Q: The target is a 4-vinyl reductase (4VR) domain-containing protein from Alteromonadales: MKGSVFNALQEFVETNHGLEAWDTMLNTLDLPSQGIYTSSIKYDDSEMFSIVTYYCEALNVPASDLLRTFGEFLFSKLMPMAPSEAKKAPSLHAFLYMVDNLIHVEVKKIYADSNLPEFDYKDQSDQHLTMIYNSERKLCHLSEGLILGAAKHFGEEVSISQSKCLHEGDDACHIEVRFL

The starting design is a 74-residue minibinder: QFSPAAFFRALAGLPPEGRRVFFYMLEFFFGVDFDDYDDEELDIILEIMAAGDDEEEVEEARERLRELRERRQQ

In silico complex, binder last:
Amino acid sequence: MKGSVFNALQEFVETNHGLEAWDTMLNTLDLPSQGIYTSSIKYDDSEMFSIVTYYCEALNVPASDLLRTFGEFLFSKLMPMAPSEAKKAPSLHAFLYMVDNLIHVEVKKIYADSNLPEFDYKDQSDQHLTMIYNSERKLCHLSEGLILGAAKHFGEEVSISQSKCLHEGDDACHIEVRFL
Amino acid sequence: QFSPAAFFRALAGLPPEGRRVFFYMLEFFFGVDFDDYDDEELDIILEIMAAGDDEEEVEEARERLRELRERRQQ
Repeated sequence: MKGSVFNALQEFVETNHGLEAWDTMLNTLDLPSQGIYTSSIKYDDSEMFSIVTYYCEALNVPASDLLRTFGEFLFSKLMPMAPSEAKKAPSLHAFLYMVDNLIHVEVKKIYADSNLPEFDYKDQSDQHLTMIYNSERKLCHLSEGLILGAAKHFGEEVSISQSKCLHEGDDACHIEVRFL
Repeated sequence: QFSPAAFFRALAGLPPEGRRVFFYMLEFFFGVDFDDYDDEELDIILEIMAAGDDEEEVEEARERLRELRERRQQ
């Protein structure tokens, strides 16, 4: 993961749990980086998983809950920096459809073809989107958190479930978003 | 009417942290991995996307990306 992801996690922890929470973690874990992350530098994913595991134990919460809350925070930090076209989306459905369309149409042009999961949505309607998460990192609950953060931004409610999940041995996460 | 080329042109005109928002959204929403690209390479990728149907501009940017990646692998 890029150092910018670790710096975002530090901000999340310090904002929600105070500056001492981050320092205590660094004094407890022996991270190769020693907690110094340069935004553009790649760091081993094991450092991210070690930090997440530490806070799950320290806060007595499941990783899914921690990652959802982090995803909500992350959305609130990313959206103000987004271009005006993203900010002009008239609804949560329009926003999520736009984000997914960018993956399906434009990002495919950069990869030789099959590095991206097939984004053939099975059930798209005004009431429902299926968003596909696929990574060996298995951070699908972070994606759920981003969707919840987007819902909060638009002042809308959603129901989120997974019909398939990498944590359950499926080949991808199918995140079912229902607009209430 | 959403225009991907207009979106990427607007994105390319933002400060560095704003230019990275798109790649973070892709990574976090979908699990797409851009970790092997540095900031200079990511900026060229945005130029390719912003060029749309301009084949000359696309090919010029692809050539710069190819040269940069070759030098970094040596």

Where does it sit?

A: Its second helix lies along a hydrophobic site that includes the target's Leu78, Val99, Ile103 and Leu146. Its first helix covers target Pro83 and Leu102, and the loop after the second reaches target Lys42, Tyr111 and Arg137. All structures and outcomes here are computed predictions, untested by experiment.

Q: What comes of mutating the binder's glutamate 17 to valine, phenylalanine 28 to tyrosine and phenylalanine 34 to tyrosine?

A: The trial is predicted to impair binding. Tyr28 keeps target Val5 and Leu74 but loses Leu142 and Leu146, perhaps because a hydroxyl suits this nonpolar patch poorly. Val17 lets go of target Met81, and Tyr34 trades target Tyr111 for a hydrogen bond to Glu106. The starting design remains the incumbent, the best so far, on which the next trial builds.

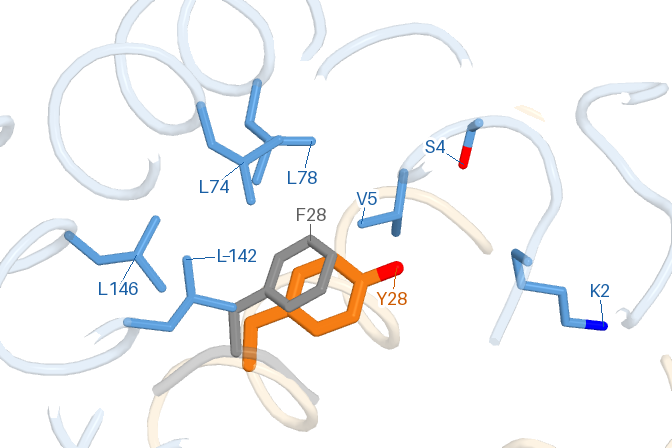
Phenylalanine 28 to tyrosine, with the old side chain gray, the new one orange, and target residues including Val5, Leu74 and Leu146 blue. Dashes in these pictures mark polar contacts in a single prediction; only those that persist from model to model count as bonds in the text.

Q: And glutamate 17 to isoleucine, phenylalanine 28 to histidine and phenylalanine 30 to tyrosine?

A: Predicted affinity is far lower. The binder cannot be placed reliably, so its contacts are unknown. Polar histidine may be a poor substitute for Phe28 among the target's leucines.

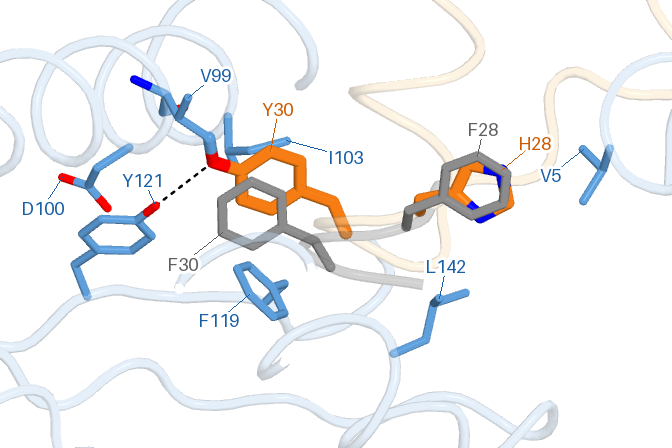
Phenylalanine 30 to tyrosine and phenylalanine 28 to histidine, with target Val5, Val99, Ile103 and Leu142.

Q: What about phenylalanine 8 to tyrosine, phenylalanine 30 to leucine and phenylalanine 34 to tyrosine?

A: This comes out behind in the prediction. Leu30 retains target Val99, Ile103 and Met131 but loses Asp100 and a backbone hydrogen bond with Asn134. Tyr8 and Tyr34 add hydrogen bonds to the target's Leu102 backbone and Glu106, which apparently do not compensate.

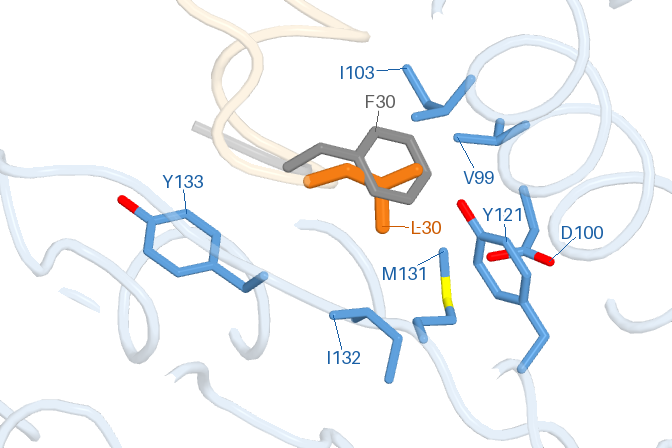
Phenylalanine 30 to leucine, beside target Val99, Ile103 and Met131.

Q: Alanine 10 to serine, phenylalanine 28 to tyrosine and methionine 49 to isoleucine?

A: The predicted effect is negative. Ser10 gains a hydrogen bond to target Glu85, and Ile49 exchanges target Val107 for Glu106. Tyr28 keeps all of phenylalanine's partners this time, so the contacts explain little, though burying its hydroxyl could carry a cost.

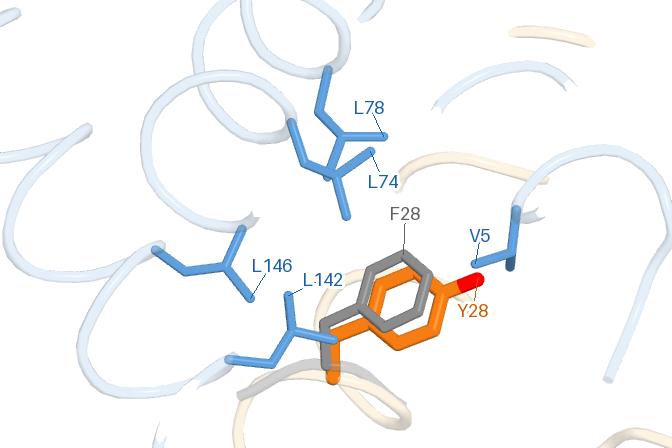
Phenylalanine 28 to tyrosine, among target Val5, Leu74, Leu142 and Leu146.

Q: How do phenylalanine 29 to leucine, phenylalanine 30 to leucine and tyrosine 37 to phenylalanine fare?

A: They are predicted to impair binding. Leu29 keeps target Leu146 but no longer reaches Leu96, Val99, Met131 or Ile147. Leu30 also leaves target Val99 and Met131, while Phe37 swaps a backbone hydrogen bond to target Lys2 for contact with Tyr111.

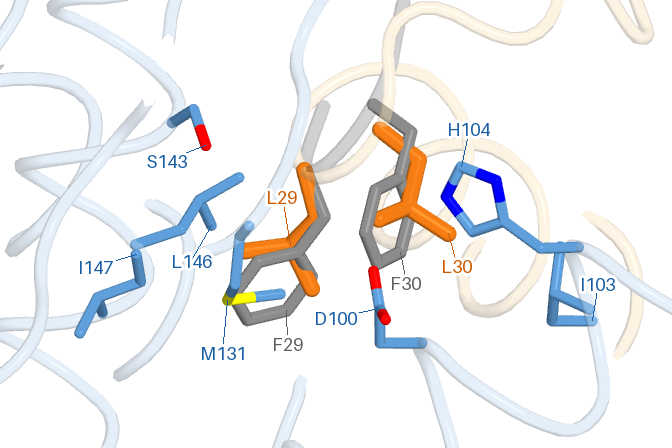
Phenylalanines 29 and 30 to leucine, with target Ile103, Met131 and Leu146.

Q: And phenylalanine 22 to alanine, glutamate 27 to arginine and methionine 49 to phenylalanine?

A: Predicted affinity is lower. Glu27 forms a salt bridge with target Arg137, whereas Arg27 puts a like charge beside it, which probably repels. Ala22 loses target Leu102, and Phe49 adds target Glu106 to methionine's contacts.

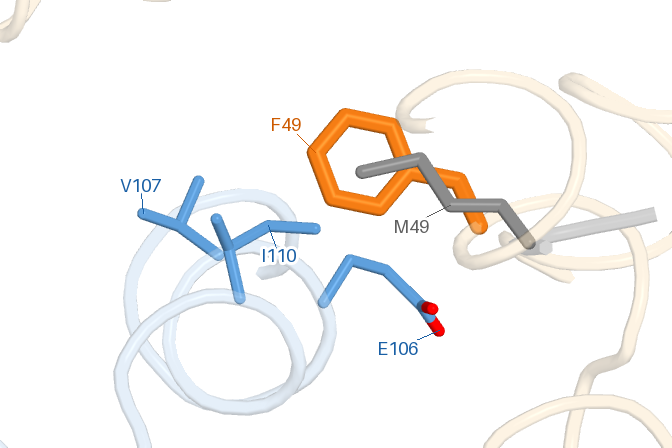
Methionine 49 to phenylalanine, beside target Glu106, Val107 and Ile110.

Q: What of phenylalanine 8 to lysine, glycine 18 to tryptophan and glycine 31 to leucine?

A: This falls far behind in the prediction, with no dependable placement on the target. Lysine puts a charge where Phe8 rests against target Leu102, and bulky replacements for the glycines may crowd the interface or strain the backbone. Both explanations are conjecture.

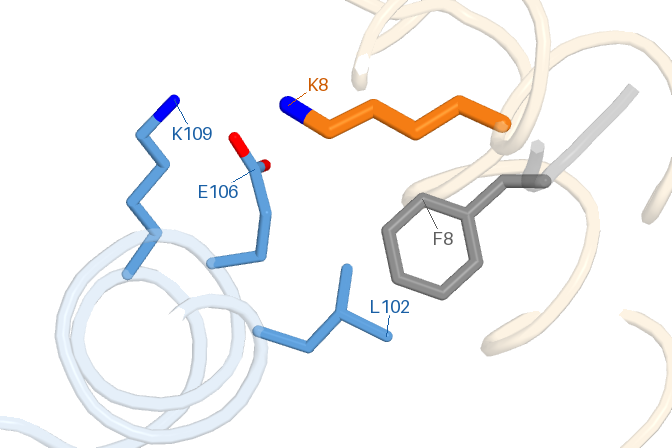
Phenylalanine 8 to lysine, overlaid on the earlier design's pose, with target Leu102, Glu106 and Lys109.

Q: Phenylalanine 29 to leucine, valine 32 to tyrosine and aspartate 35 to serine?

A: These are predicted to improve binding, and all three enter the incumbent. Where Val32 touches target Tyr111, the larger Tyr32 lies against target Ile103 and Val107 and hydrogen-bonds to His104. Ser35 replaces a salt bridge to target Arg137 with a hydrogen bond and removes a negative charge near target Asp45. Leu29 sheds contacts as before, so the gain plausibly comes from the loop, though no mutation is isolated.

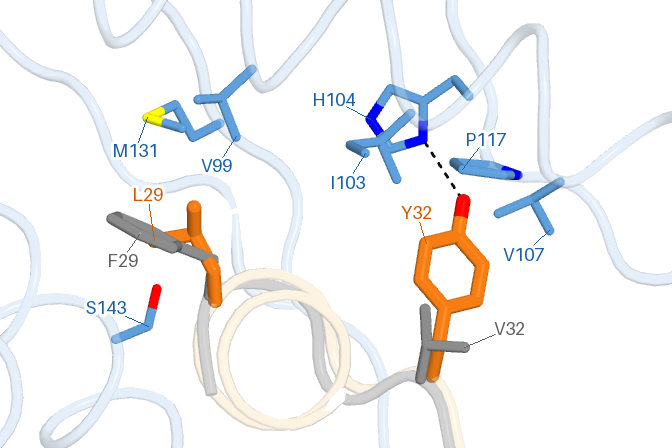
Phenylalanine 29 to leucine and valine 32 to tyrosine, with target Ile103, His104, Val107 and Ser143.

Q: What happens with valine 21 to alanine, tyrosine 24 to isoleucine and phenylalanine 30 to glycine?

A: The variant comes out ahead in the prediction and becomes the incumbent. Ala21 still meets target Leu78 and Met81. Ile24 gives up a hydrogen bond to target Ser4 for nonpolar contact with target Val5 and Leu78, which may suit it well. Gly30 abandons nearly all of phenylalanine's extensive packing, so contacts alone do not explain the gain.

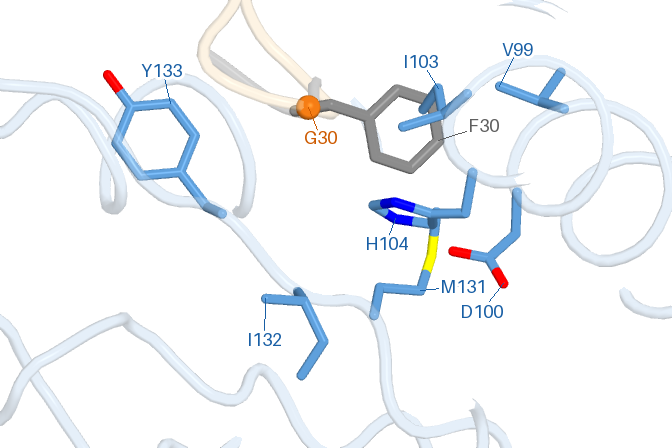
Phenylalanine 30 to glycine, near target Val99, Asp100, Ile103 and Met131.

Q: And phenylalanine 2 to tryptophan, glutamate 27 to leucine and leucine 29 to glutamate?

A: The predicted effect is strongly negative. Leu27 forfeits the salt bridge with target Arg137, and Glu29 sets a carboxylate against target Val99 and Leu146, where shedding its water is probably costly. Trp2 keeps target Met98 but shifts from Leu102 to Glu85 and Ala89.

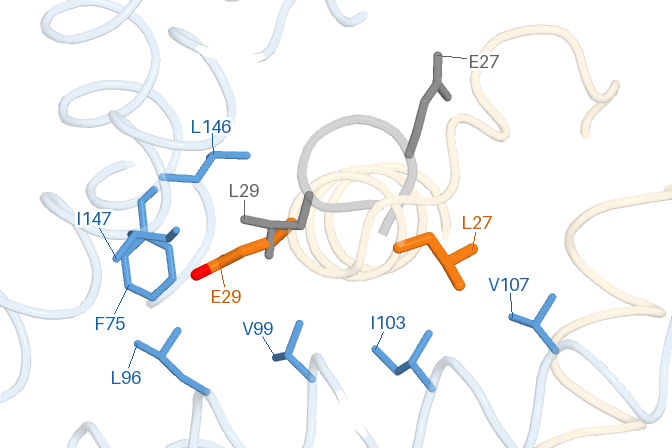
Leucine 29 to glutamate and glutamate 27 to leucine, with target Leu96, Val99 and Leu146.

Q: How about alanine 21 to phenylalanine, tyrosine 32 to serine and tyrosine 37 to alanine?

A: Predicted affinity is much lower. In the incumbent, Tyr32 spans target Ile103, Val107, Tyr111 and Leu116. Ser32 holds none of them, and neighboring loop contacts disappear too, suggesting that the ring anchors the loop. Phe21 meets the same residues as alanine, and Ala37 keeps the backbone hydrogen bond to target Lys2.

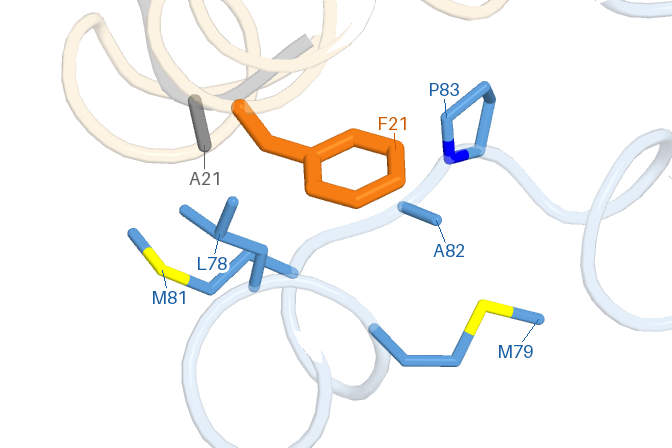
Alanine 21 to phenylalanine, beside target Leu78, Met81 and Pro83.

Q: Methionine 25 to tryptophan, leucine 29 to glycine and arginine 62 to glutamine?

A: Together they are predicted to impair binding. Trp25 adds target Phe95, Val99 and Leu146, but Gly29 only grazes Leu146 and may also loosen the binder's helix. Gln62 preserves arginine's hydrogen bond to the backbone of target Lys109.

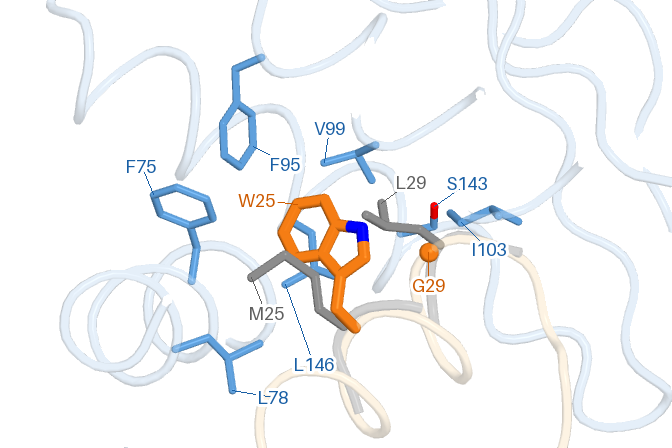
Leucine 29 to glycine and methionine 25 to tryptophan, with target Phe75, Phe95, Val99 and Leu146.

Q: What comes of alanine 6 to glutamate, arginine 20 to alanine and phenylalanine 28 to alanine?

A: The prediction puts this behind the incumbent. Ala28 still touches target Leu142 and Leu146 but loses target Met1 and Leu139, probably leaving the patch underfilled. Ala20 drops target Ser40, and Glu6, like alanine, hardly meets the target.

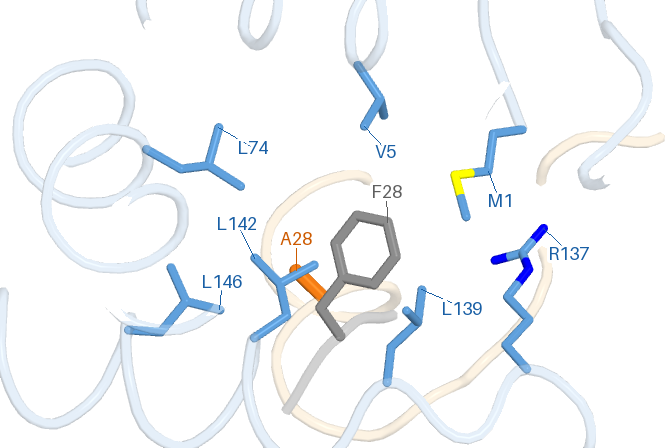
Phenylalanine 28 to alanine, among target Met1, Leu139, Leu142 and Leu146.

Q: And phenylalanine 2 to leucine, phenylalanine 7 to tyrosine and aspartate 36 to glutamate?

A: Predicted affinity is about the same, so the incumbent stays. Between them, Leu2 and Tyr7 still cover target Pro83, Glu85, Met98 and Leu102, which may be why little changes. Glu36 largely slips off target Lys42.

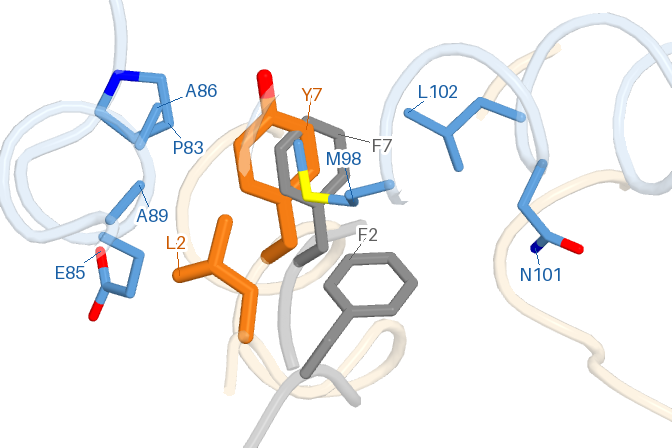
Phenylalanine 7 to tyrosine and phenylalanine 2 to leucine, with target Pro83, Glu85, Met98 and Leu102.

Q: What about glutamate 17 to arginine, glycine 30 to tyrosine and isoleucine 45 to methionine?

A: The predicted effect is roughly neutral, and none is kept. Tyr30 fills in against target Ile103 and Met131 and hydrogen-bonds to Asp100 and Asn134. Arg17 settles against target Met81, and Met45 keeps target Ile110. Some contacts elsewhere are lost, possibly offsetting these additions.

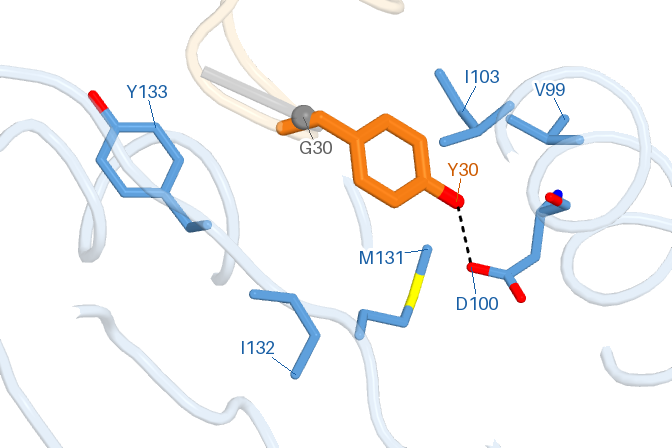
Glycine 30 to tyrosine, beside target Asp100, Ile103 and Met131.

Q: Which design is best overall?

A: The incumbent, far ahead of the start in the prediction, carries Ala21, Ile24, Leu29, Gly30, Tyr32 and Ser35: QFSPAAFFRALAGLPPEGRRAFFIMLEFLGGYDFSDYDDEELDIILEIMAAGDDEEEVEEARERLRELRERRQQ

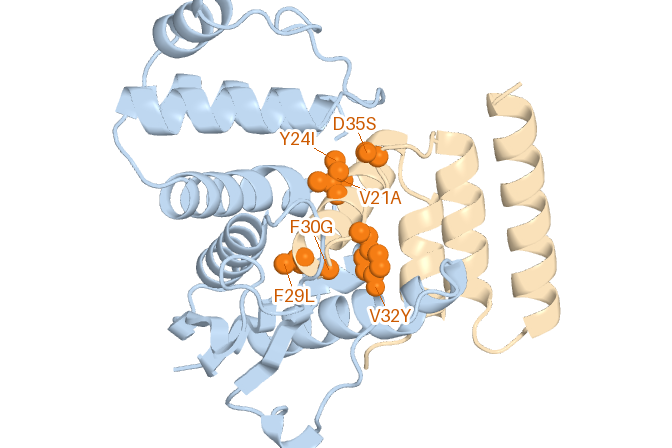
The final complex, with the target pale blue, the binder pale orange, and side chains that differ from the start as orange spheres.

Q: What does this target want from a binder?

A: The mutations come in groups, so each position's role is inferred. The predictions favor a nonpolar face on the binder's second helix: Ala21, Ile24 and Met25 around target Leu78, Phe28 among target Leu139, Leu142 and Leu146, and Leu29 against that same Leu146. Every trial replacing Phe28 falls behind, whereas binder position 30 can do without a side chain.

In the binder's loop, they favor an aromatic residue at 32, across target Ile103, Val107 and Tyr111, and accommodate a small neutral one at 35. Acidic residues at binder positions 27 and 33 pair with target Arg137. On the flanks, hydrophobic binder residues at 2, 7 and 8 cover target Pro83, Met98 and Leu102, with some latitude at 2 and 7, while the binder's Ile45, Ile48 and Met49 cover target Val107 and Ile110.

The predictions disfavor polar or small side chains at binder position 28, glutamate or glycine at 29, serine at 32 and loss of the acid at 27. Extra bulk or hydrogen bonds alone do not reliably raise predicted affinity.